# A minibinder on the helix and strand of an Lrp/AsnC regulator

The surface covered by the binder consisted mainly of a helix rich in hydrophobic residues and a neighboring β-strand with backbone groups available for hydrogen bonding. It belonged to an Lrp/AsnC family transcriptional regulator from Desulfobacterales.

Target sequence: MRKNTVSKEKLDKVDCNLIRLLQKDGRMPNTGLANELGVSEYTVRNRLKRLIDDGIIRIVAVASPIDLGFEIAGNLKIRIDIKKTYDVLENLKKIDSLIWVALTTGGTDVDADFIVRSLKEFQDLIFKKISKIDGILSTETSLLVDLVKDKNDWGTAWD

Starting binder, 77 residues: MSEAQLEVARLGAAIGRNQPKNKEELEAPLAEIQKRPDAKRGLKIAAIMVAGSLRKEDVDLAQEFAKEIQKLIDALQ

The predicted pose of the binder on its target:
């Protein structure tokens, strides 16, 4: 599933500052990072490699789905037969239009974010994929109407 | 987004959340959406919500509701 959760004691101040700087500018060169942090480029390169290899960060382009032609985006809240949790999660992971899937607590069991190109693609997601997964009992949908805040530079808990 | 755009979106969303039991329960809410500016968007939201508010035992009914709403979408110009 995922690599082990990194504890506070394994990320030092250099690691946290690298993360914070890269959250603001993912293309900042190693020389710039080294200058900002007062460390060698060698140190930056080694720390970045570890952060990326361990899956602590990913450096990727971010774009609004709307600007890329995905005109329908939102969230599915899914109730499941708890005895089938693993199987449901594995099947949901295979669905490309679900860009985020999480086991949650509360009124439903699983939250999944979707992006699709059309009403037909959404109906195919629901009727041809979601409804076919054994263990899904019901879904509730919320559509993204307006993205009011989208903060990606929130640092770490140890800043 | 304008207040009118938000209102038609809310009307569309309410159709799925109200869990209609038959096509007759769709008639008045869909007619209300069709009176509004941006009616096509409201009908699209309604179609999304009837499909996306799925219960395991109601798949066929949800598909029928989606088809009925699609007819209205197709009829708008």
């Amino acid at each position: 599933m995922r690599k082990n959760t990194v504890s506070k004691e394994k990320l030092d101040k250099v690691d946290c500052n690298l993360i914070r700087l890269l959250q603001k500018d993912g293309r900042m060169p190693n020389t710039g990072l080294a200058n900002e942090l007062g460390v060698s480029e060698y140190t930056v390169r080694n720390r970045l490699k570890r952060l990326i290899d361990d899956g602590i960060i990913r450096i990727v382009a971010v774009a609004s789905p709307i600007d890329l032609g995905f005109e329908i985006a939102g969230n599915l809240k899914i109730r499941i037969d708890i005895k089938k949790t693993y199987d449901v999660l594995e099947n949901l992971k295979k669905i490309d239009s679900l860009i985020w899937v999480a086991l949650t607590t509360g009124g439903t069991d699983v939250d999944a974010d979707f992006i699709v190109r059309s009403l037909k693609e959404f109906q195919d997601l629901i009727f041809k994929k979601i409804s076919k997964i054994d263990g899904i009992l019901s879904t509730e949908t919320s559509l993204l109407v307006d993205l009011v805040k989208d903060k990606n530079d929130w640092g770490t808990a140890w800043d | 987004m304008s207040e009118a755009q938000l209102e038609v979106a809310r009307l569309g969303a309410a159709i799925g959340r109200n869990q209609p039991k038959n096509k007759e329960e769709l008639e008045a809410p869909l007619a209300e959406i069709q009176k509004r500016p941006d009616a096509k968007r409201g009908l699209k939201i309604a179609a999304i919500m009837v499909a996306g508010s799925l219960r395991k035992e109601d798949v066929d009914l949800a598909q029928e509701f989606a088809k009925e709403i699609q007819k209205l979408i197709d009829a708008l110009q």

The binder's third and fourth helices lay against the target's helical face, from Leu119 to Ser131, and the third also reached target Ile72, Thr141 and Leu143. The loop between them, binder residues 53 to 56, followed the target strand around Leu137 and Thr139.

All structures and effects on binding described here came from prediction and are presumably reasonable estimates, but none was measured. Each trial was compared with the reference, the best design up to that point.

## The connecting loop and its approaches

Trial 1 combined Lys56Glu in the loop with Ala66Met in the fourth helix, and the calculation strongly disfavored the pair. Binder Lys56 had rested against target Leu137 and shared a backbone hydrogen bond with it, while Ala66 had only grazed target Gln123 and Phe127. The variant could not be placed reliably. A negative charge near target Asp134 may have been unwelcome, but the larger methionine could also have contributed.

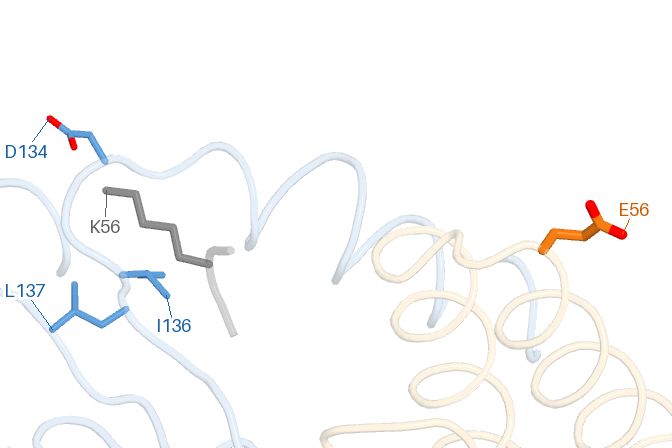
Lys56Glu, laid onto the reference pose near target Asp134, Ile136 and Leu137, with the old side chain gray, the new one orange and target residues blue. Only one of the repeated predictions is pictured each time, with dashes for its possible hydrogen bonds; the text counts only contacts that most of the models share.

Trial 2 made Lys56His alone and was far inferior by the score. Again the position of the binder was uncertain. Histidine is shorter than lysine and mostly uncharged, so the result suggested that reach, positive charge or both mattered beside target Leu137.

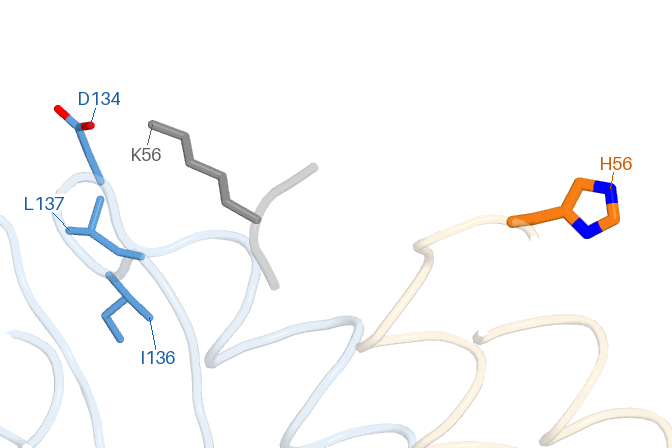
Lys56His, laid onto the reference pose near target Asp134, Ile136 and Leu137.

In trial 3, Leu54Pro with Leu61Gln was disfavored by the calculation. Binder Leu54 had touched target Ile126 and Ser131 while its backbone bonded to Thr139, whereas Leu61, in the fourth helix, had no consistent target contact. No dependable complex emerged. Proline lacks an amide hydrogen and could have disrupted the pairing with the strand, although a polar residue at 61 might have unsettled the binder itself.

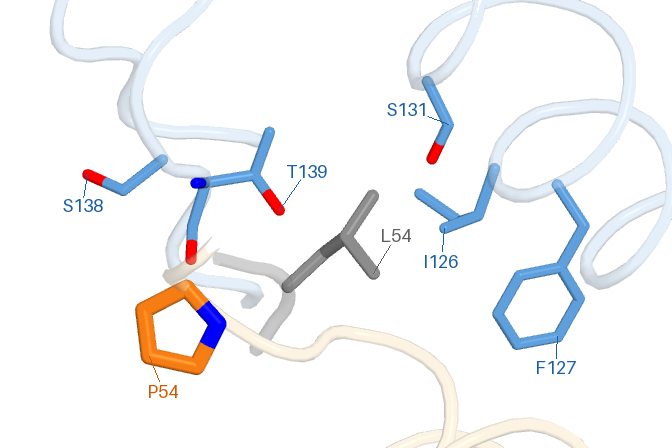
Leu54Pro beside target Ile126, Phe127, Ser131, Ser138 and Thr139.

Gly52Phe, in trial 4, proved far inferior by the score. Binder Gly52 ended the third helix, where its backbone formed hydrogen bonds with target Thr139 and Thr141. With phenylalanine the model found no trustworthy arrangement, probably because so close an approach left little room for a ring.

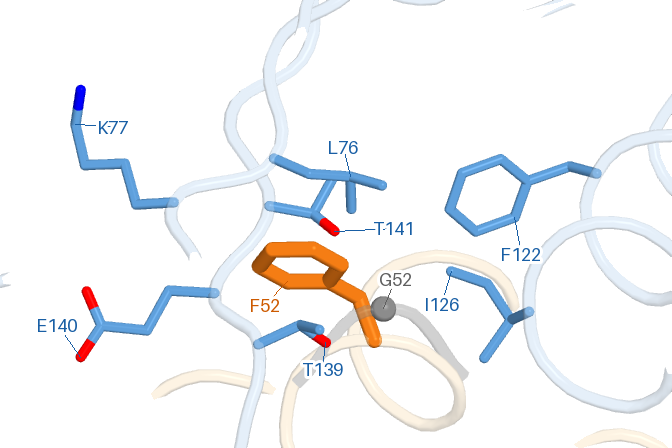
Gly52Phe, laid onto the reference pose among target Leu76, Phe122, Ile126, Thr139 and Thr141.

## Polar margins and the adjoining hydrophobic face

Trial 5 paired Ser53Arg with Gln63Leu, and the calculation disfavored the result. Binder Ser53 had only brushed the strand, whereas arginine formed a salt bridge with target Glu140. In the fourth helix, Leu63 lay against target Phe127 as glutamine had, but elsewhere binder Met49 lost contact with target Thr141. The new ion pair evidently did not offset the costs of the combination.

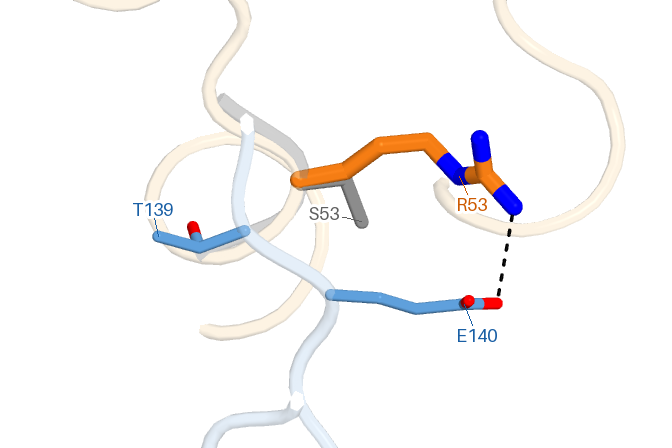
Ser53Arg beside target Thr139 and Glu140.

Gln70Glu left the score essentially unchanged in trial 6. This residue of the binder's fourth helix exchanged a glancing contact with target Leu119 for an equally faint one with Gln123. It was presumably too peripheral for the added charge to matter.

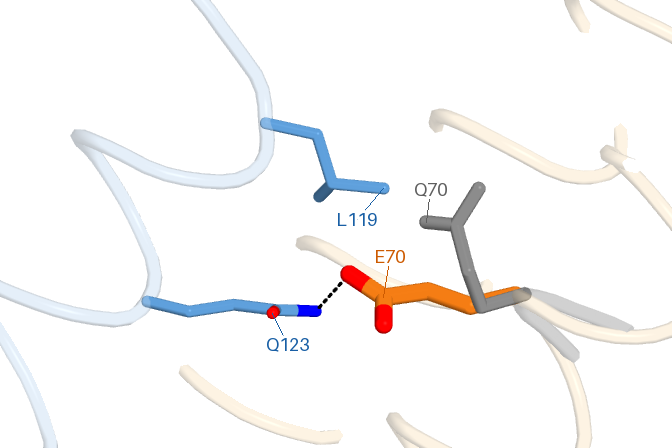
Gln70Glu near target Leu119 and Gln123.

Trial 7 joined Ser53Arg to Arg55Ile, and the calculation was indifferent to the pair. Arg53 again bridged to target Glu140, while Ile55, like the arginine before it, only skimmed target Leu137 and Ser138. Exposed salt bridges often yield little because both charges must shed water, though opposing effects of the two mutations could also have canceled.

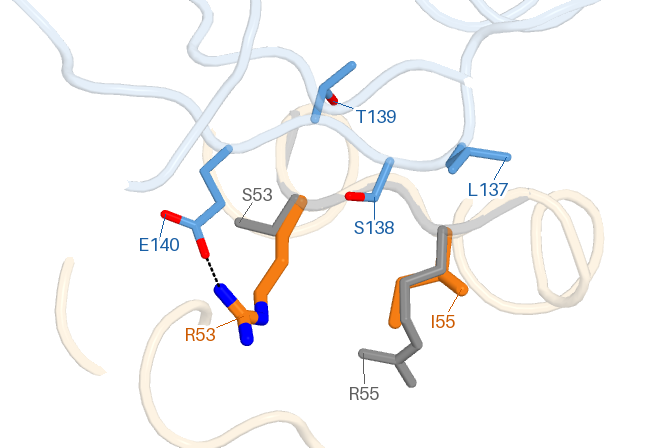
Ser53Arg and Arg55Ile along target Leu137, Ser138, Thr139 and Glu140.

In trial 8, Leu54Trp with Ala62Leu came out about level with the reference. Tryptophan kept the leucine's interactions and extended its side-chain contact to target Ile136, Ser138 and Thr139. Leu62, in the binder's fourth helix, met target Phe127 as alanine had. There was apparently room for both larger residues, but the wider contact brought no net advantage. The starting design remained the reference.

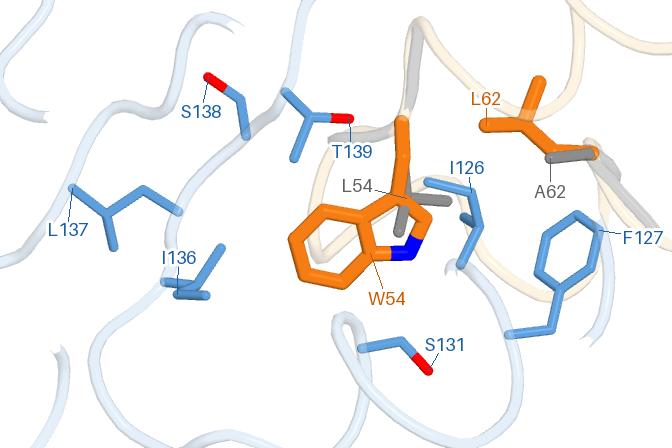
Leu54Trp and Ala62Leu among target Ile126, Phe127, Ser131, Ile136, Ser138 and Thr139.

## The loop along the strand

Trial 9 introduced Arg55Val alone, which the calculation favored. Both residues made only marginal contact with target Leu137 and Ser138, so the contacts did not explain the gain. The β-branched valine may have encouraged an extended backbone suited to strand pairing. Isoleucine shares that tendency, but it had been tested only with Ser53Arg, which could have masked a benefit. Val55 was carried forward.

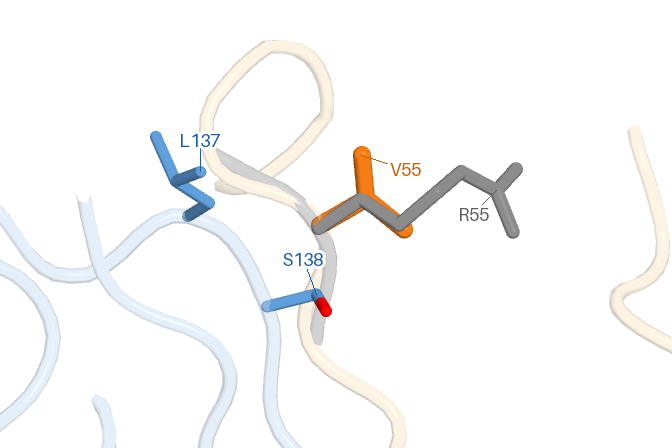
Arg55Val beside target Leu137 and Ser138.

Ser53Asn and Leu54Phe, made together in trial 10, were superior by the score. Where serine had scarcely engaged, Asn53 rested against target Glu140 and hydrogen-bonded to the backbone of Thr141. Phe54 kept the backbone pairing with target Thr139, though another hydrogen bond to that residue was lost, and its ring met Ile130 and Thr139 as well as Ile126 and Ser131. Binder Val55 also settled against target Ser138, and Val59 against Phe127. Either the short amide or the added hydrophobic contact could have been responsible, and both mutations entered the reference.

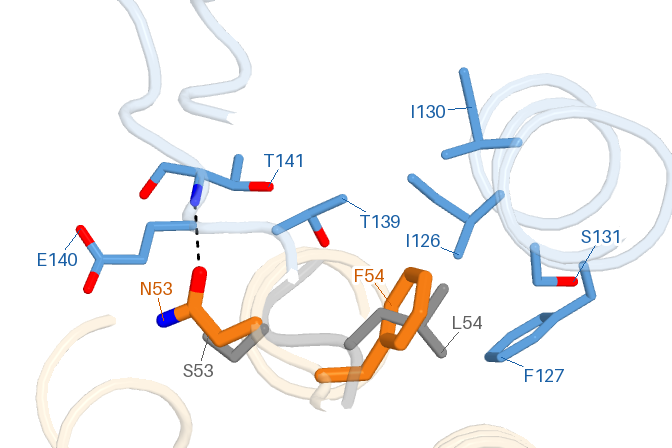
Ser53Asn and Leu54Phe with target Ile126, Phe127, Ile130, Ser131, Thr139, Glu140 and Thr141.

Trial 11 combined Gly52Leu with Phe54Leu and was heavily disfavored by the calculation. In the reference, binder Gly52 bonded to target Thr139 and paired with the backbone of Thr141, while Phe54 reached Ile130. The variant had no reliable placement. Since leucine at 54 had been compatible with the starting complex, crowding at 52 was the likelier cause.

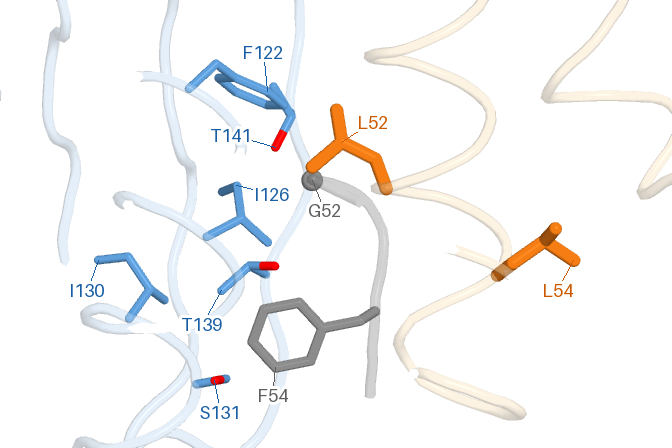
Gly52Leu and Phe54Leu among target Phe122, Ile126, Ile130, Ser131, Thr139 and Thr141.

In trial 12, Asn53Gln with Lys56Thr was markedly inferior by the score. The longer Gln53 still touched target Glu140 but lost the bond to the Thr141 backbone. Thr56 kept the backbone pairing with target Leu137 and added hydrogen bonds to the main chain of Ile136 and Leu137. However, it gave up lysine's packing against Leu137 and the salt bridge that Lys56 made with target Asp134 in this reference. Losses at either position could have outweighed the new bonds.

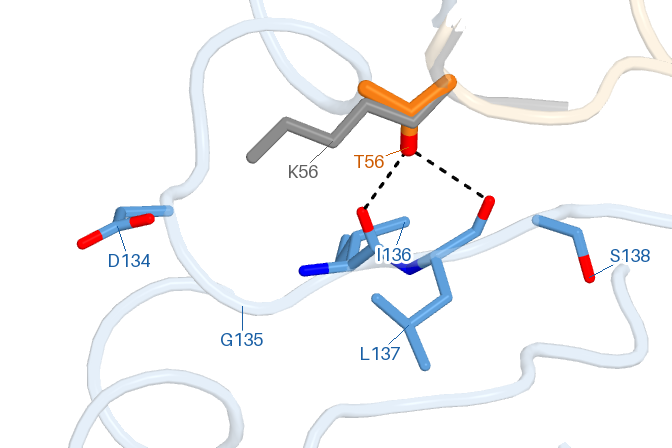
Lys56Thr beside the target segment from Asp134 to Ser138.

## The two contact helices

The calculation strongly disfavored trial 13, Val59Pro with Gln63Glu, both in the binder's fourth helix. Val59 had lain against target Phe127 and Ser131, which proline hardly reached, while Glu63 retained the contact with Phe127. Proline may have distorted the helix, and a carboxylate may have suited the aromatic neighbor poorly, but the trial did not separate these effects.

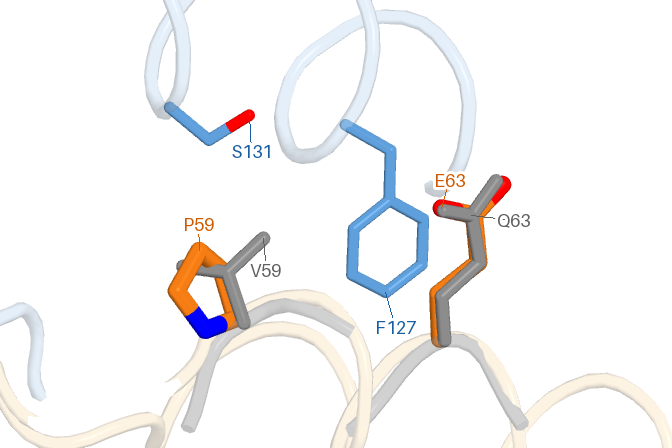
Val59Pro and Gln63Glu facing target Phe127 and Ser131.

Trial 14 tested Gly52Ser alone, and it too was far inferior by the score. Serine touched target Phe122 and Ile126 and hydrogen-bonded to Thr139 and Thr141, but the backbone pairing with Thr141 disappeared, and binder Phe54 lost contact with target Ser131. Taken with phenylalanine and leucine, this suggested that even a small side chain disturbed the close fit or backbone conformation that glycine allowed.

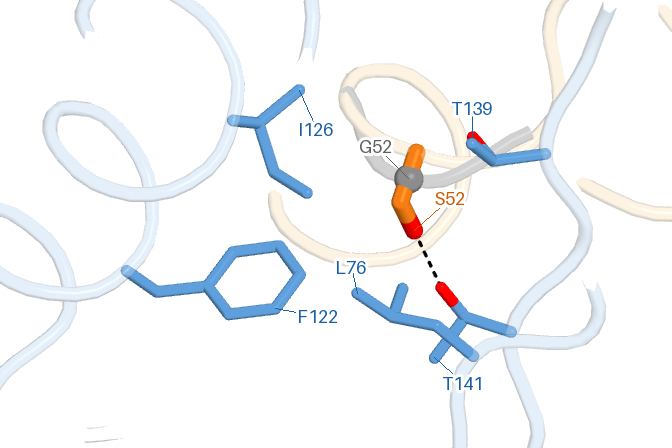
Gly52Ser among target Leu76, Phe122, Ile126, Thr139 and Thr141.

Ile48Ala and Ala51Trp, both in the third helix, were sharply disfavored by the calculation in trial 15. Ala48 kept target Phe122 and Leu143 but no longer reached Ile72 or Leu119. Trp51 spread beyond alanine's contact with target Phe127 to Leu119, Phe122 and Gln123. Elsewhere, binder Lys44 gained a salt bridge with target Glu71 and contact with Leu119, Lys56 bonded to the backbone of target Ser131, and Val55 left target Ser138. These shifts suggested a reseated binder whose new contacts did not replace the earlier fit.

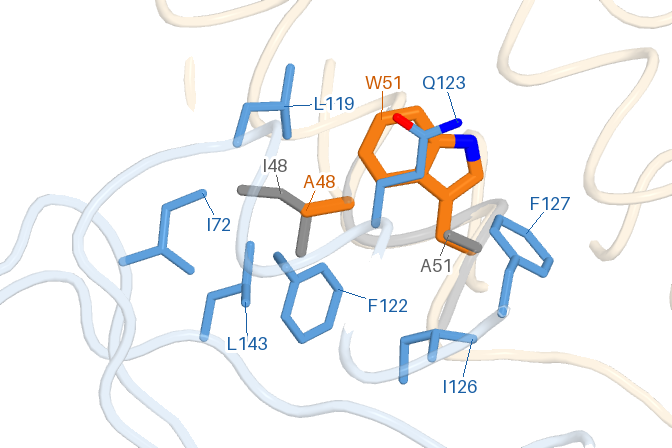
Ile48Ala and Ala51Trp against target Ile72, Leu119, Phe122, Gln123, Phe127 and Leu143.

Trial 16, Ile48Thr with Met49Val, was inferior by the score. Like alanine, the smaller and more polar Thr48 missed target Ile72 and Leu119. Val49 retained target Leu143 but lost methionine's contact with Thr141. Binder Gly52 also lost its backbone pairing with Thr141, and Val55 its contact with Ser138. Shortening these side chains may have loosened both the helix and the loop that followed it.

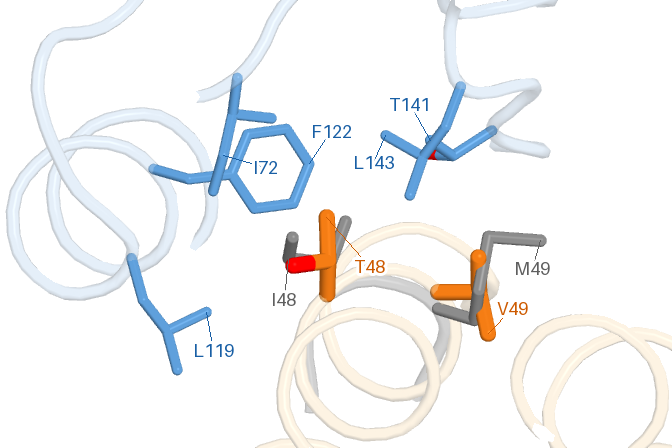
Ile48Thr and Met49Val near target Ile72, Leu119, Phe122, Thr141 and Leu143.

Trial 17 combined Ala47Leu in the third helix with Ala62Val in the fourth, and the calculation favored it. Leu47 kept alanine's contact with target Leu119 and extended to Gln123, while Val62 stayed against target Phe127. Binder Gln70 gained a hydrogen bond to Gln123, and Val59 lost its contact with Phe127. Moderately larger nonpolar side chains probably covered the target helix more fully, although neither mutation was tested alone. Both were retained.

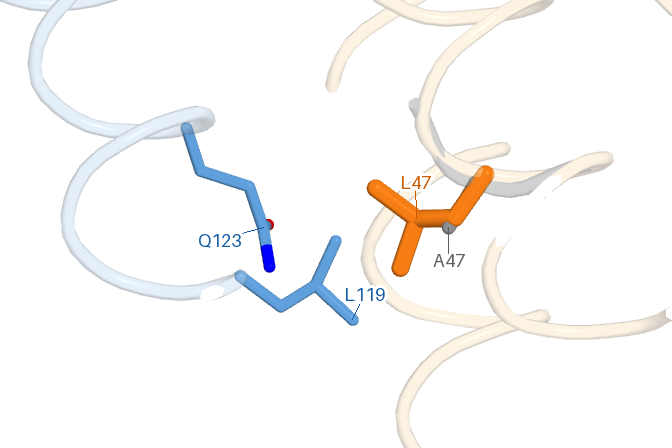
Ala47Leu beside target Leu119 and Gln123.

## The interface as a whole

The design from trial 17 was the best overall, carrying Ala47Leu, Ser53Asn, Leu54Phe, Arg55Val and Ala62Val. It was far superior to the start by the score, and its interface was predicted with confidence.

Final binder: MSEAQLEVARLGAAIGRNQPKNKEELEAPLAEIQKRPDAKRGLKIALIMVAGNFVKEDVDLVQEFAKEIQKLIDALQ

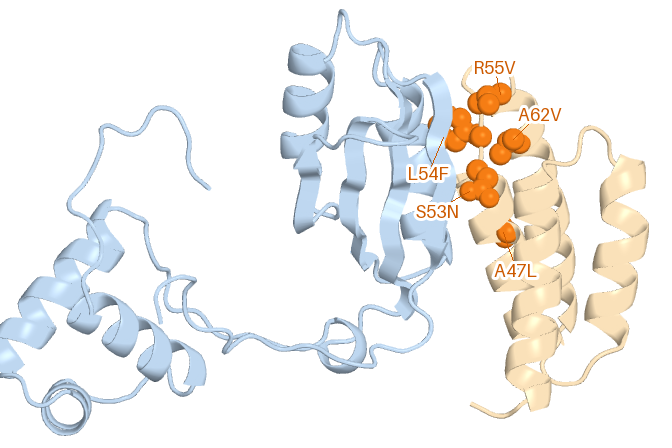
The final complex, with the target pale blue, the binder pale orange and side chains that differ from the start as orange spheres.

Along the target strand, the predictions favored a binder that paired its backbone with Thr141, Thr139 and Leu137 through positions 52, 54 and 56. They called for glycine at 52 and the long, positive lysine at 56. Between these, they favored valine at 55 and, as a pair, a short amide at 53 with phenylalanine at 54 reaching target Ile126 and Ile130.

On the hydrophobic face, the predictions favored medium-sized nonpolar side chains: Ile48 spanning target Ile72, Leu119, Phe122 and Leu143, Met49 beside Thr141, Leu47 beside Leu119 and Gln123, and Val62 against Phe127, with Ala51 kept small.

The clearest changes to avoid were a side chain at 52 and histidine at 56. Other replacements at 56, proline at 54 or 59, smaller residues at 48 and 49, and tryptophan at 51 were also disfavored, though only in combinations. Added salt bridges or wider contact did not reliably improve predicted binding, and the favored designs all preserved the close backbone pairing with the strand.